Side-chain changes in a minibinder against a Pseudoalteromonas DUF4402 protein

The starting design is a helical minibinder of 93 residues that rests its first two helices and nearby loops against strands and loops of its target, a DUF4402 domain-containing protein from Pseudoalteromonas. All structures and outcomes here are computed predictions, untested by experiment.

Target sequence: MKCTSWFLLLMLLCIPYSKGIEIDPLNFGIIVIPDNSKPHTLVLSANNTSRSDSLHILQTGNPAKLLFENLPARKQVFFSDNAAATRLTSPYTGNYFTIDTLLYRNSVFTDEVGAVLLSVGAQISTSGNAMSYNDGAYSGLIEVTLSY

Starting binder sequence: MSKKFSKEEIIEGLRNIAESVVDSRKENPEVQMEDLKNELKGFFGGETMAAVEKLFAKDGEEVLEELYDLLKDDPDGDEVMSYLKEFYEEANQ

Co-folded model of the target and the binder:
């Protein structure tokens, strides 16, 4: 059995609306996948905690930080997304990760100058297709929508 | 120029933000007291936040009693009050 042959950098690029700024992309860190005979999960919270019951985390990642500006001051704003079932892929393999859900506060109040900083975590799963993962980076794109 | 808040507006702002944090915790239980504090500081601003802290130092038990009366029948009321009490205690440091 191979001990540690996988070095995976997982990145998720968010495209915020309302002329938002991606301060930090969602990053799942570096993990080892010892078994892909069934799906296994990795949870990265919006508060920057990572956990998995079966994946080995070599380096923790970080939640995304999305800055939205030019909003009404002191206004409750709401967030939604289309990320479920989006895949994290690599150009060098057919294997992938699936985004199960994003994790973030559904609503937040803007500050006195009409800005808000949203932290975004996620749960992702391995494919479970019994194929190994090649070392390398896996990435994907998601869209987070703000309304008010 | 910073907005000046009435006592009633301060209580309503505290309630609304605490409820938003509690609602967020239902889907993400790792949301922390620091999230509440940061949101309050952003919402009220530095000058108003100093006035909120001063209000709590003078009228804090009355403010908490008014909020408790509004929230006592809310199924999340105890958790909201817990967050507000922690903020009140920090403000009196």
């Amino acid at each position: 059995m191979k001990c540690t042959s996988w070095f995976l950098l997982l990145m998720l690029l968010c495209i915020p609306y309302s002329k938002g700024i991606e301060i930090d992309p969602l990053n799942f860190g570096i993990i080892v996948i010892p078994d892909n005979s069934k799906p296994h999960t990795l949870v990265l919270s919006a508060n920057n905690t990572s956990r998995s019951d079966s994946l080995h985390i070599l380096q923790t990642g970080n939640p995304a930080k999305l800055l939205f500006e030019n909003l009404p001051a002191r206004k409750q704003v709401f967030f939604s997304d289309n990320a479920a079932a989006t895949r994290l892929t690599s150009p060098y393999t057919g294997n992938y990760f699936t985004i199960d859900t994003l994790l973030y506060r559904n609503s937040v109040f803007t500050d006195e100058v009409g800005a808000v900083l949203l932290s975004v975590g996620a749960q992702i799963s391995t494919s479970g297709n019994a194929m190994s993962y090649n070392d390398g980076a896996y990435s994907g794109l998601i869209e987070v929508t703000l309304s008010y | 120029m910073s907005k000046k808040f009435s006592k009633e507006e301060i209580i309503e702002g505290l309630r609304n933000i605490a409820e938003s944090v509690v609602d967020s915790r239902k889907e993400n239980p790792e949301v922390q007291m620091e999230d509440l504090k940061n949101e309050l500081k952003g919402f009220f601003g530095g000058e108003t936040m100093a006035a909120v802290e001063k209000l709590f130092a003078k009228d804090g038990e009355e403010v908490l009693e008014e909020l408790y009366d509004l929230l006592k029948d809310d199924p999340d009321g105890d958790e909201v009050m817990s967050y507000l009490k922690e903020f009140y205690e920090e403000a009196n440091q």

On helix 1, binder N16, I17 and S20 lie against target F109, while S20 and S24 hydrogen-bond to target R105. From helix 2, binder E39 forms a salt bridge with that same arginine, and F43 contacts target R74 and F109. Between these helices, binder E30 reaches target S45, N47 and R51. Each trial changes the binder and is compared with the reference, the best design so far, which is initially the starting design.

Trial 1 changes F to L at position 56, and the variant is predicted to bind more tightly. Neither side chain at this helix 3 site has a steady contact with the target, so the interface does not explain the gain. L56 is carried forward.

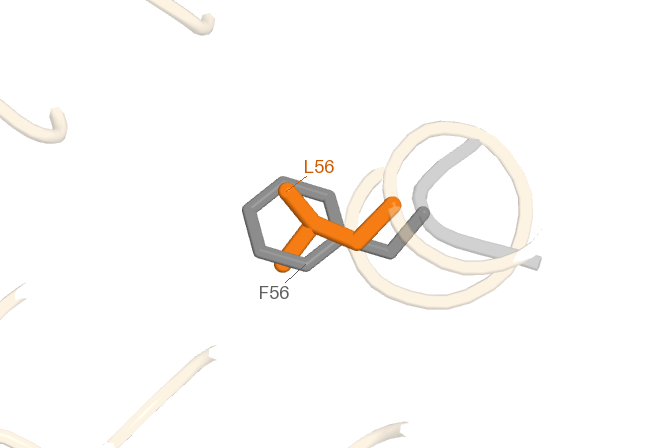
F to L at position 56, with the old side chain gray and the new one orange; target residues, blue in other close-ups, are too distant to appear. Dashes in these pictures mark polar contacts in a single prediction; a bond that most other predictions lack is treated as absent in the text.

Trial 2 combines E to Q at position 39 with S to A at position 82, and predicted binding is far weaker. The variant has no reliable placement. In the reference, E39 pairs with target R105, rests on V108 and hydrogen-bonds to the F109 backbone, whereas S82 on helix 4 has no steady target partner. Loss of the negative charge is the likelier cause, though the changes are not separated.

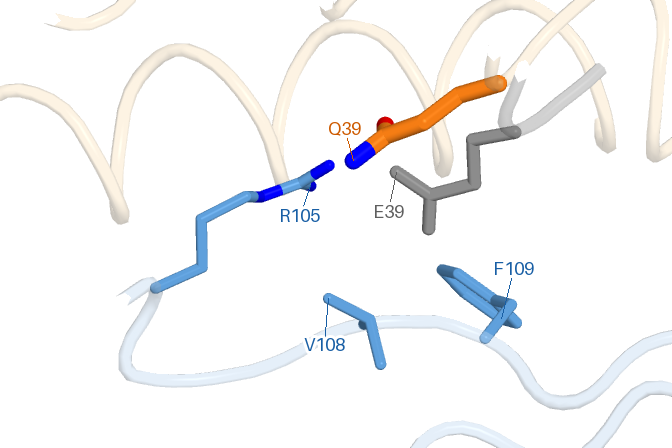
E to Q at position 39, laid onto the reference pose, with target R105, V108 and F109.

In trial 3, E to F at position 30 and F to I at position 43 give a design predicted to bind much more weakly. Phenylalanine cannot reproduce the hydrogen bonds from E30 to target S45 and T49 or its salt bridge with R51. Isoleucine lacks the flat ring that F43 sets against target R74 and F109. Either loss could explain why no dependable complex emerges.

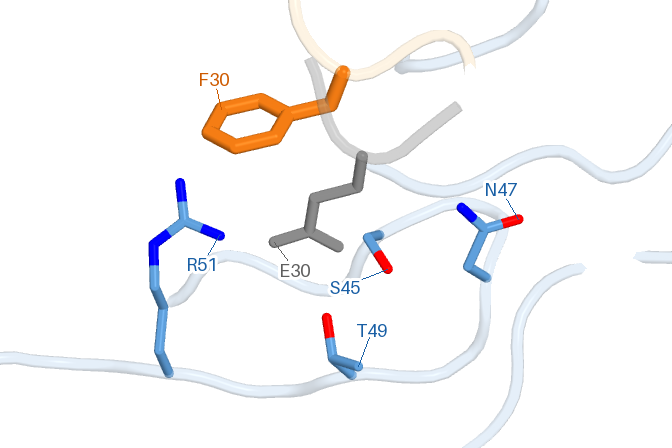
E to F at position 30, laid onto the reference pose, with target S45, N47, T49 and R51.

Trial 4, N to V at position 16, also weakens predicted binding greatly. N16 lies against target F109, but with valine the binder's position becomes uncertain. A hydrophobic residue might seem suited to an aromatic neighbour, yet valine branches close to the backbone and may fit this helical site poorly.

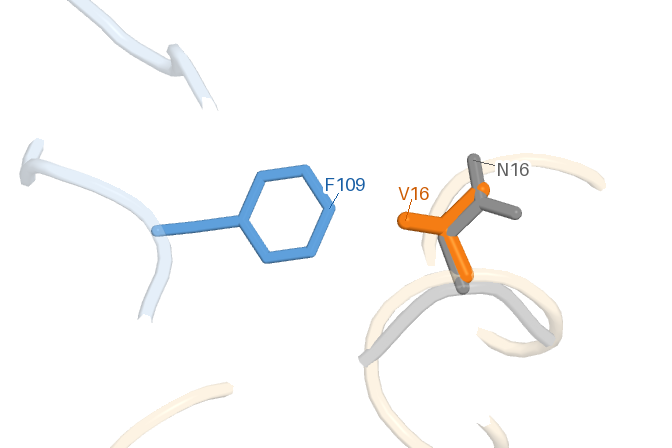
N to V at position 16, laid onto the reference pose, with target F109.

With E to W at position 39, trial 5 is predicted to bind far more weakly. No convincing bound arrangement is found. The bulky, neutral indole probably cannot replace a carboxylate that both pairs with target R105 and accepts a hydrogen bond from the F109 backbone.

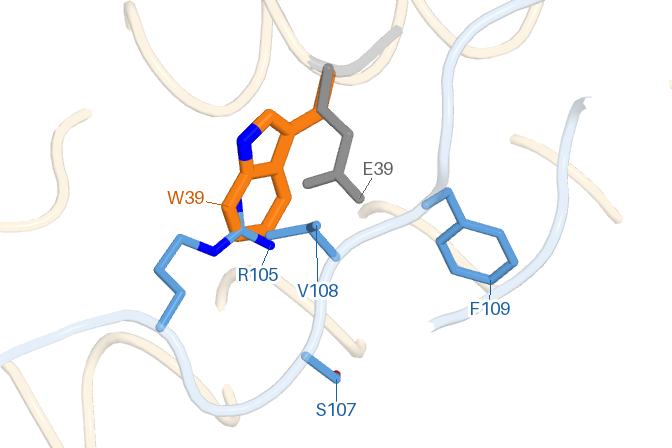
E to W at position 39, laid onto the reference pose, with target R105, S107, V108 and F109.

Trial 6 changes V to A at position 21 and E to D at position 39, and modelled binding is much weaker. Like valine, A21 only grazes target R105. D39 keeps the salt bridge but loses the contacts with target V108 and the F109 backbone, and binder S20 loses its hydrogen bond to R105. Charge alone appears insufficient without glutamate's reach, although the alanine may contribute.

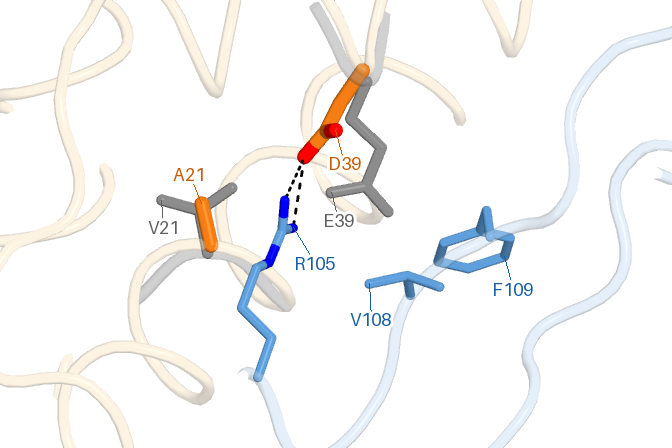
E to D at position 39 and V to A at position 21, with target R105, V108 and F109.

Trial 7 pairs V to Q at position 21 with G to P at position 46 and is predicted to bind more tightly. The longer Q21 on helix 1 lies against target R105, which valine only brushed, while binder E39 loses its contact with target V108. Position 46 stays marginally in touch with target E112, though proline might stiffen the start of helix 3. Neither change can be credited alone, and both enter the reference.

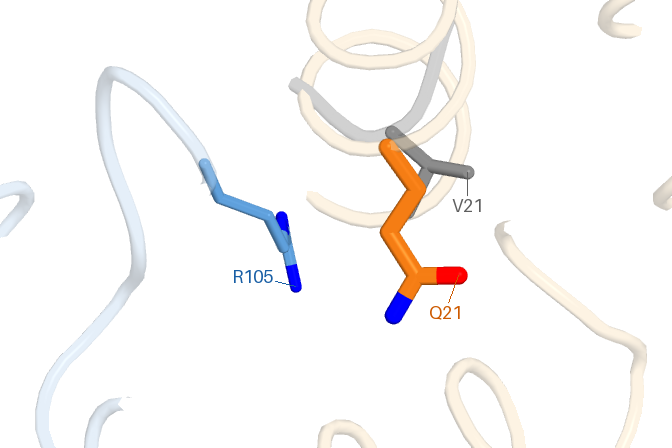
V to Q at position 21, with target R105.

Trial 8 changes S to V at position 24, and predicted affinity falls sharply. Serine sits against target R105 and hydrogen-bonds to N106, whereas the variant cannot be placed with confidence. Valine's extra bulk and missing hydroxyl are both plausible causes.

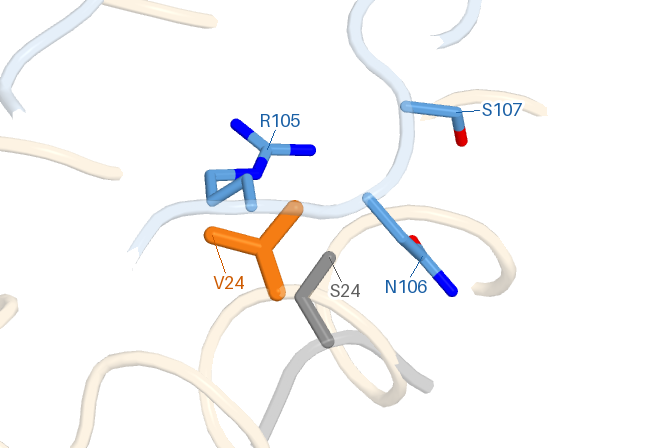
S to V at position 24, laid onto the reference pose, with target R105, N106 and S107.

For trial 9, D to R at position 23 with E to I at position 30, the prediction is much weaker binding. The binding mode is unresolved. In the reference, D23 only skims target N106, while E30 hydrogen-bonds to target S45 and T49, as an isoleucine side chain cannot. That loss may be responsible, but so may the new positive charge near the target's R105 loop.

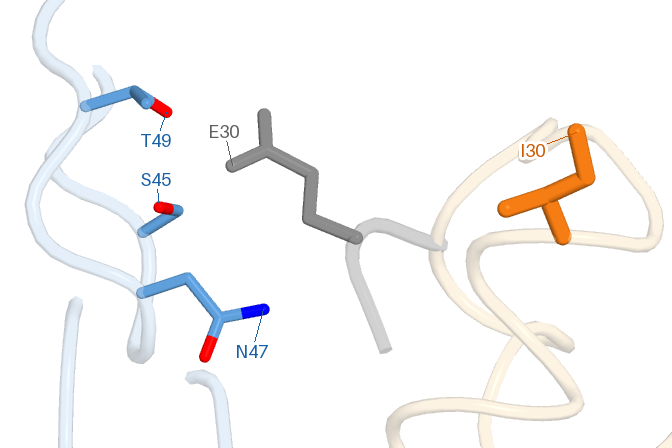
E to I at position 30, laid onto the reference pose, with target S45, N47 and T49.

Trial 10 changes E to T at position 27 and N to I at position 28, and the design is expected to bind far more weakly. E27 is peripheral, but N28, just past helix 1, rests on target L103 and Y104 and hydrogen-bonds to the Y104 backbone. The variant finds no settled position, perhaps because the amide is gone or because adjacent branched residues distort the helix end.

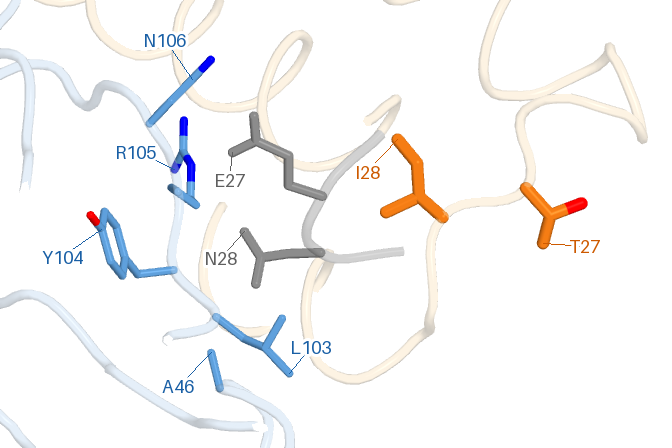
N to I at position 28 and E to T at position 27, laid onto the reference pose, with target A46 and L103 through N106.

In trial 11, F to E at position 43 makes predicted binding much weaker. Although glutamate could in principle pair with target R74, no reliable complex results. This suggests that R74 and F109 are better served by an aromatic surface, and nearby target D111 and E112 may also repel an acid.

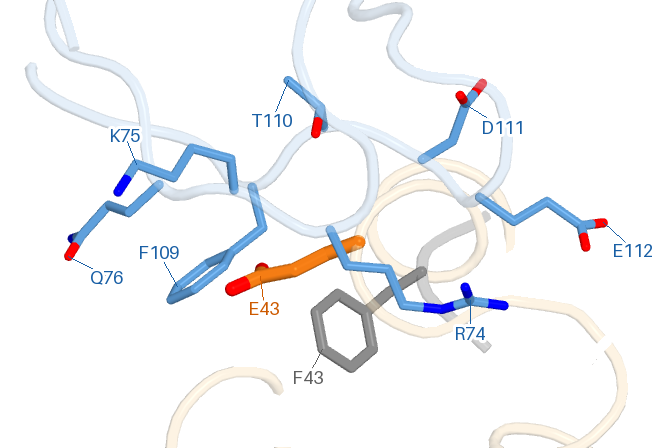
F to E at position 43, laid onto the reference pose, with target residues including R74, F109, D111 and E112.

Trial 12, G to S at position 42 with F to N at position 43, is predicted to bind far more weakly. Its placement is uncertain. Asparagine removes the ring that meets target R74 and F109, and serine may crowd the backbone-to-backbone hydrogen bond between G42 and target E112. The two effects cannot be told apart.

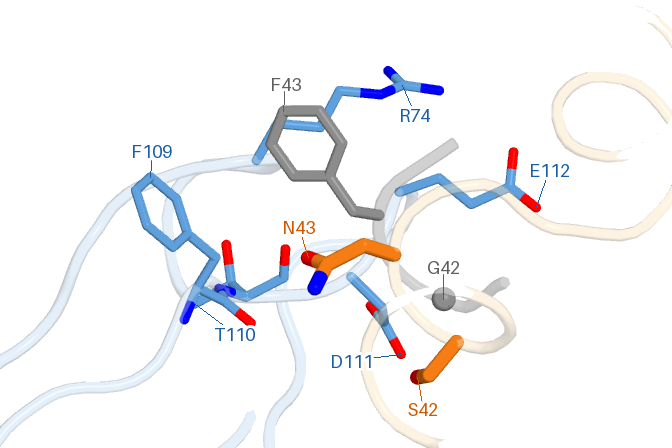
F to N at position 43 and G to S at position 42, laid onto the reference pose, with target R74 and F109 through E112.

Trial 13 changes E to N at position 27, and predicted binding tightens. Where glutamate only brushed target L103 and Y104, the shorter, neutral amide hydrogen-bonds to N106. Binder D23 gains a hydrogen bond to N106 and S24 gains one to its backbone, while N28 loses its bond to the target Y104 backbone. The polar network around N106 seems to outweigh that loss, and N27 joins the reference.

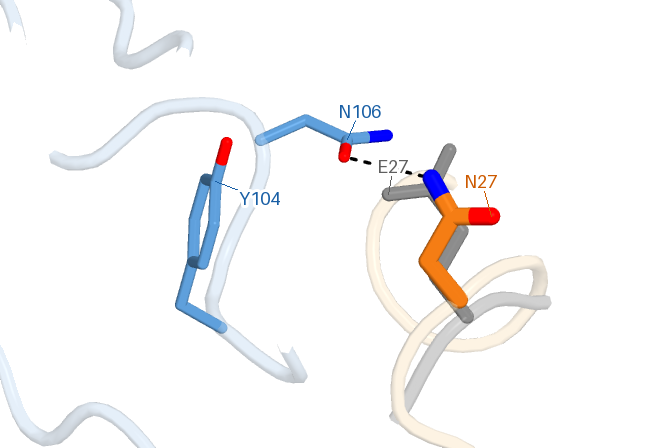
E to N at position 27, with target Y104 and N106.

With E to R at position 39, trial 14 is predicted to bind much more weakly. No trustworthy pose remains. Arginine puts a positive charge opposite target R105 and cannot accept the F109 backbone hydrogen bond, so it probably defeats both roles of the glutamate.

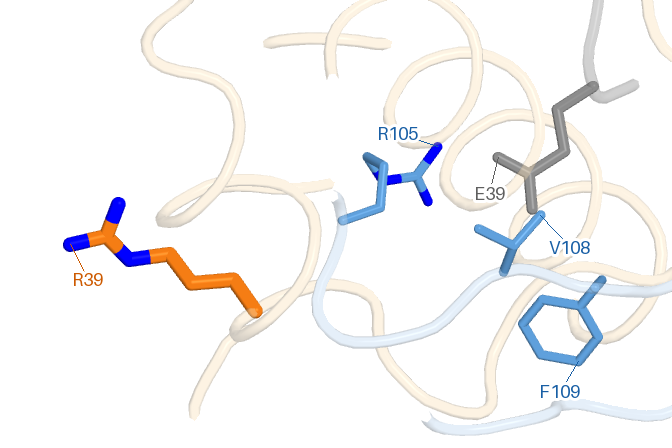
E to R at position 39, laid onto the reference pose, with target R105, V108 and F109.

Trial 15, S to H at position 24, brings a large drop in predicted affinity. In the reference, serine hydrogen-bonds to target R105 and the N106 backbone. Histidine is also polar, yet leaves the complex poorly defined, suggesting, as valine did, that space here is tight.

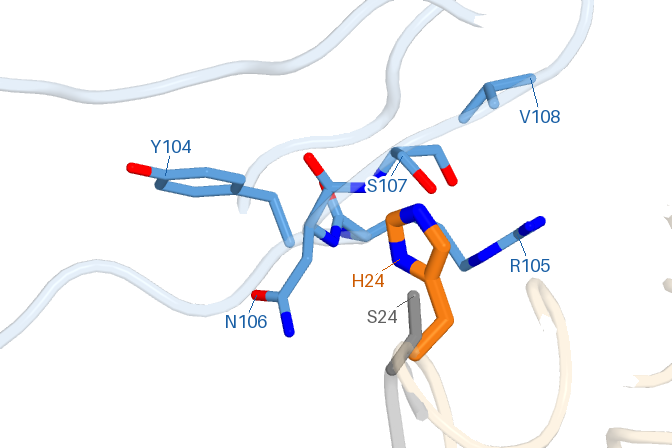
S to H at position 24, laid onto the reference pose, with target Y104 through V108.

Trial 16 changes K to A at position 3 and E to K at position 30, and is predicted to bind more weakly. A3, in the N-terminal loop, gives up lysine's contact with target R74. K30 keeps its backbone hydrogen bond to target N47 but loses the interactions with S45, T49 and R51, and binder D23 and S24 lose their bonds to target N106. Charge reversal beside R51 is a plausible cause, though it is not isolated.

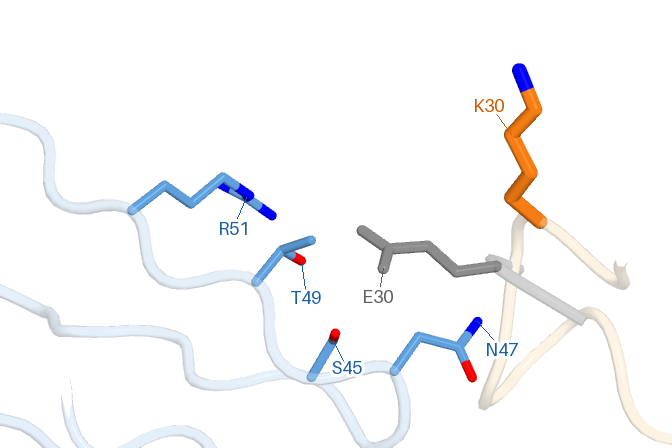
E to K at position 30, with target S45, N47, T49 and R51.

In trial 17, S to F at position 24 and G to Y at position 45 give far weaker predicted binding. The variant has no clear binding mode. Phenylalanine likely overfills the serine's site beside target R105 and N106, while tyrosine may strain a loop where glycine scarcely contacts target E112.

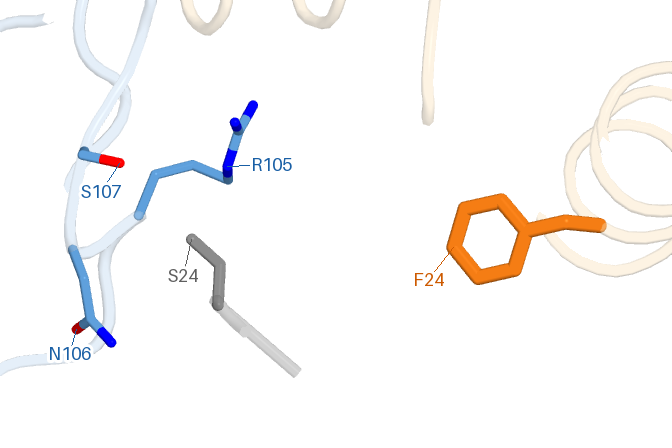
S to F at position 24, laid onto the reference pose, with target R105, N106 and S107.

The best design is that of trial 13, which carries Q21, N27, P46 and L56. It is predicted to bind far more tightly than the starting design, and its interface is modelled with confidence.

Final binder sequence: MSKKFSKEEIIEGLRNIAESQVDSRKNNPEVQMEDLKNELKGFFGPETMAAVEKLLAKDGEEVLEELYDLLKDDPDGDEVMSYLKEFYEEANQ

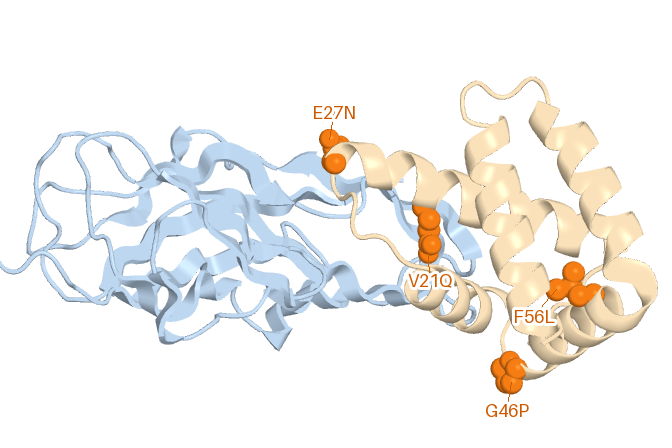
The final complex, with the target pale blue, the binder pale orange and the side chains that differ from the start as orange spheres.

The predictions favor a binder that surrounds target R105 and N106 with closely fitted polar side chains: glutamate at position 39 for charge and reach, a small serine at 24 and asparagine at 27, supported by S20, Q21 and D23. They also favor covering target F109 with binder N16, I17 and an aromatic F43, which meets target R74 as well. Evidence from paired changes points, less firmly, to keeping glutamate at 30 opposite target S45, T49 and R51, asparagine at 28 and glycine at 42. The changes to avoid are neutralizing, shortening or reversing the acid at 39, enlarging position 24, removing the ring at 43, and exchanging polar interface residues for hydrophobic ones.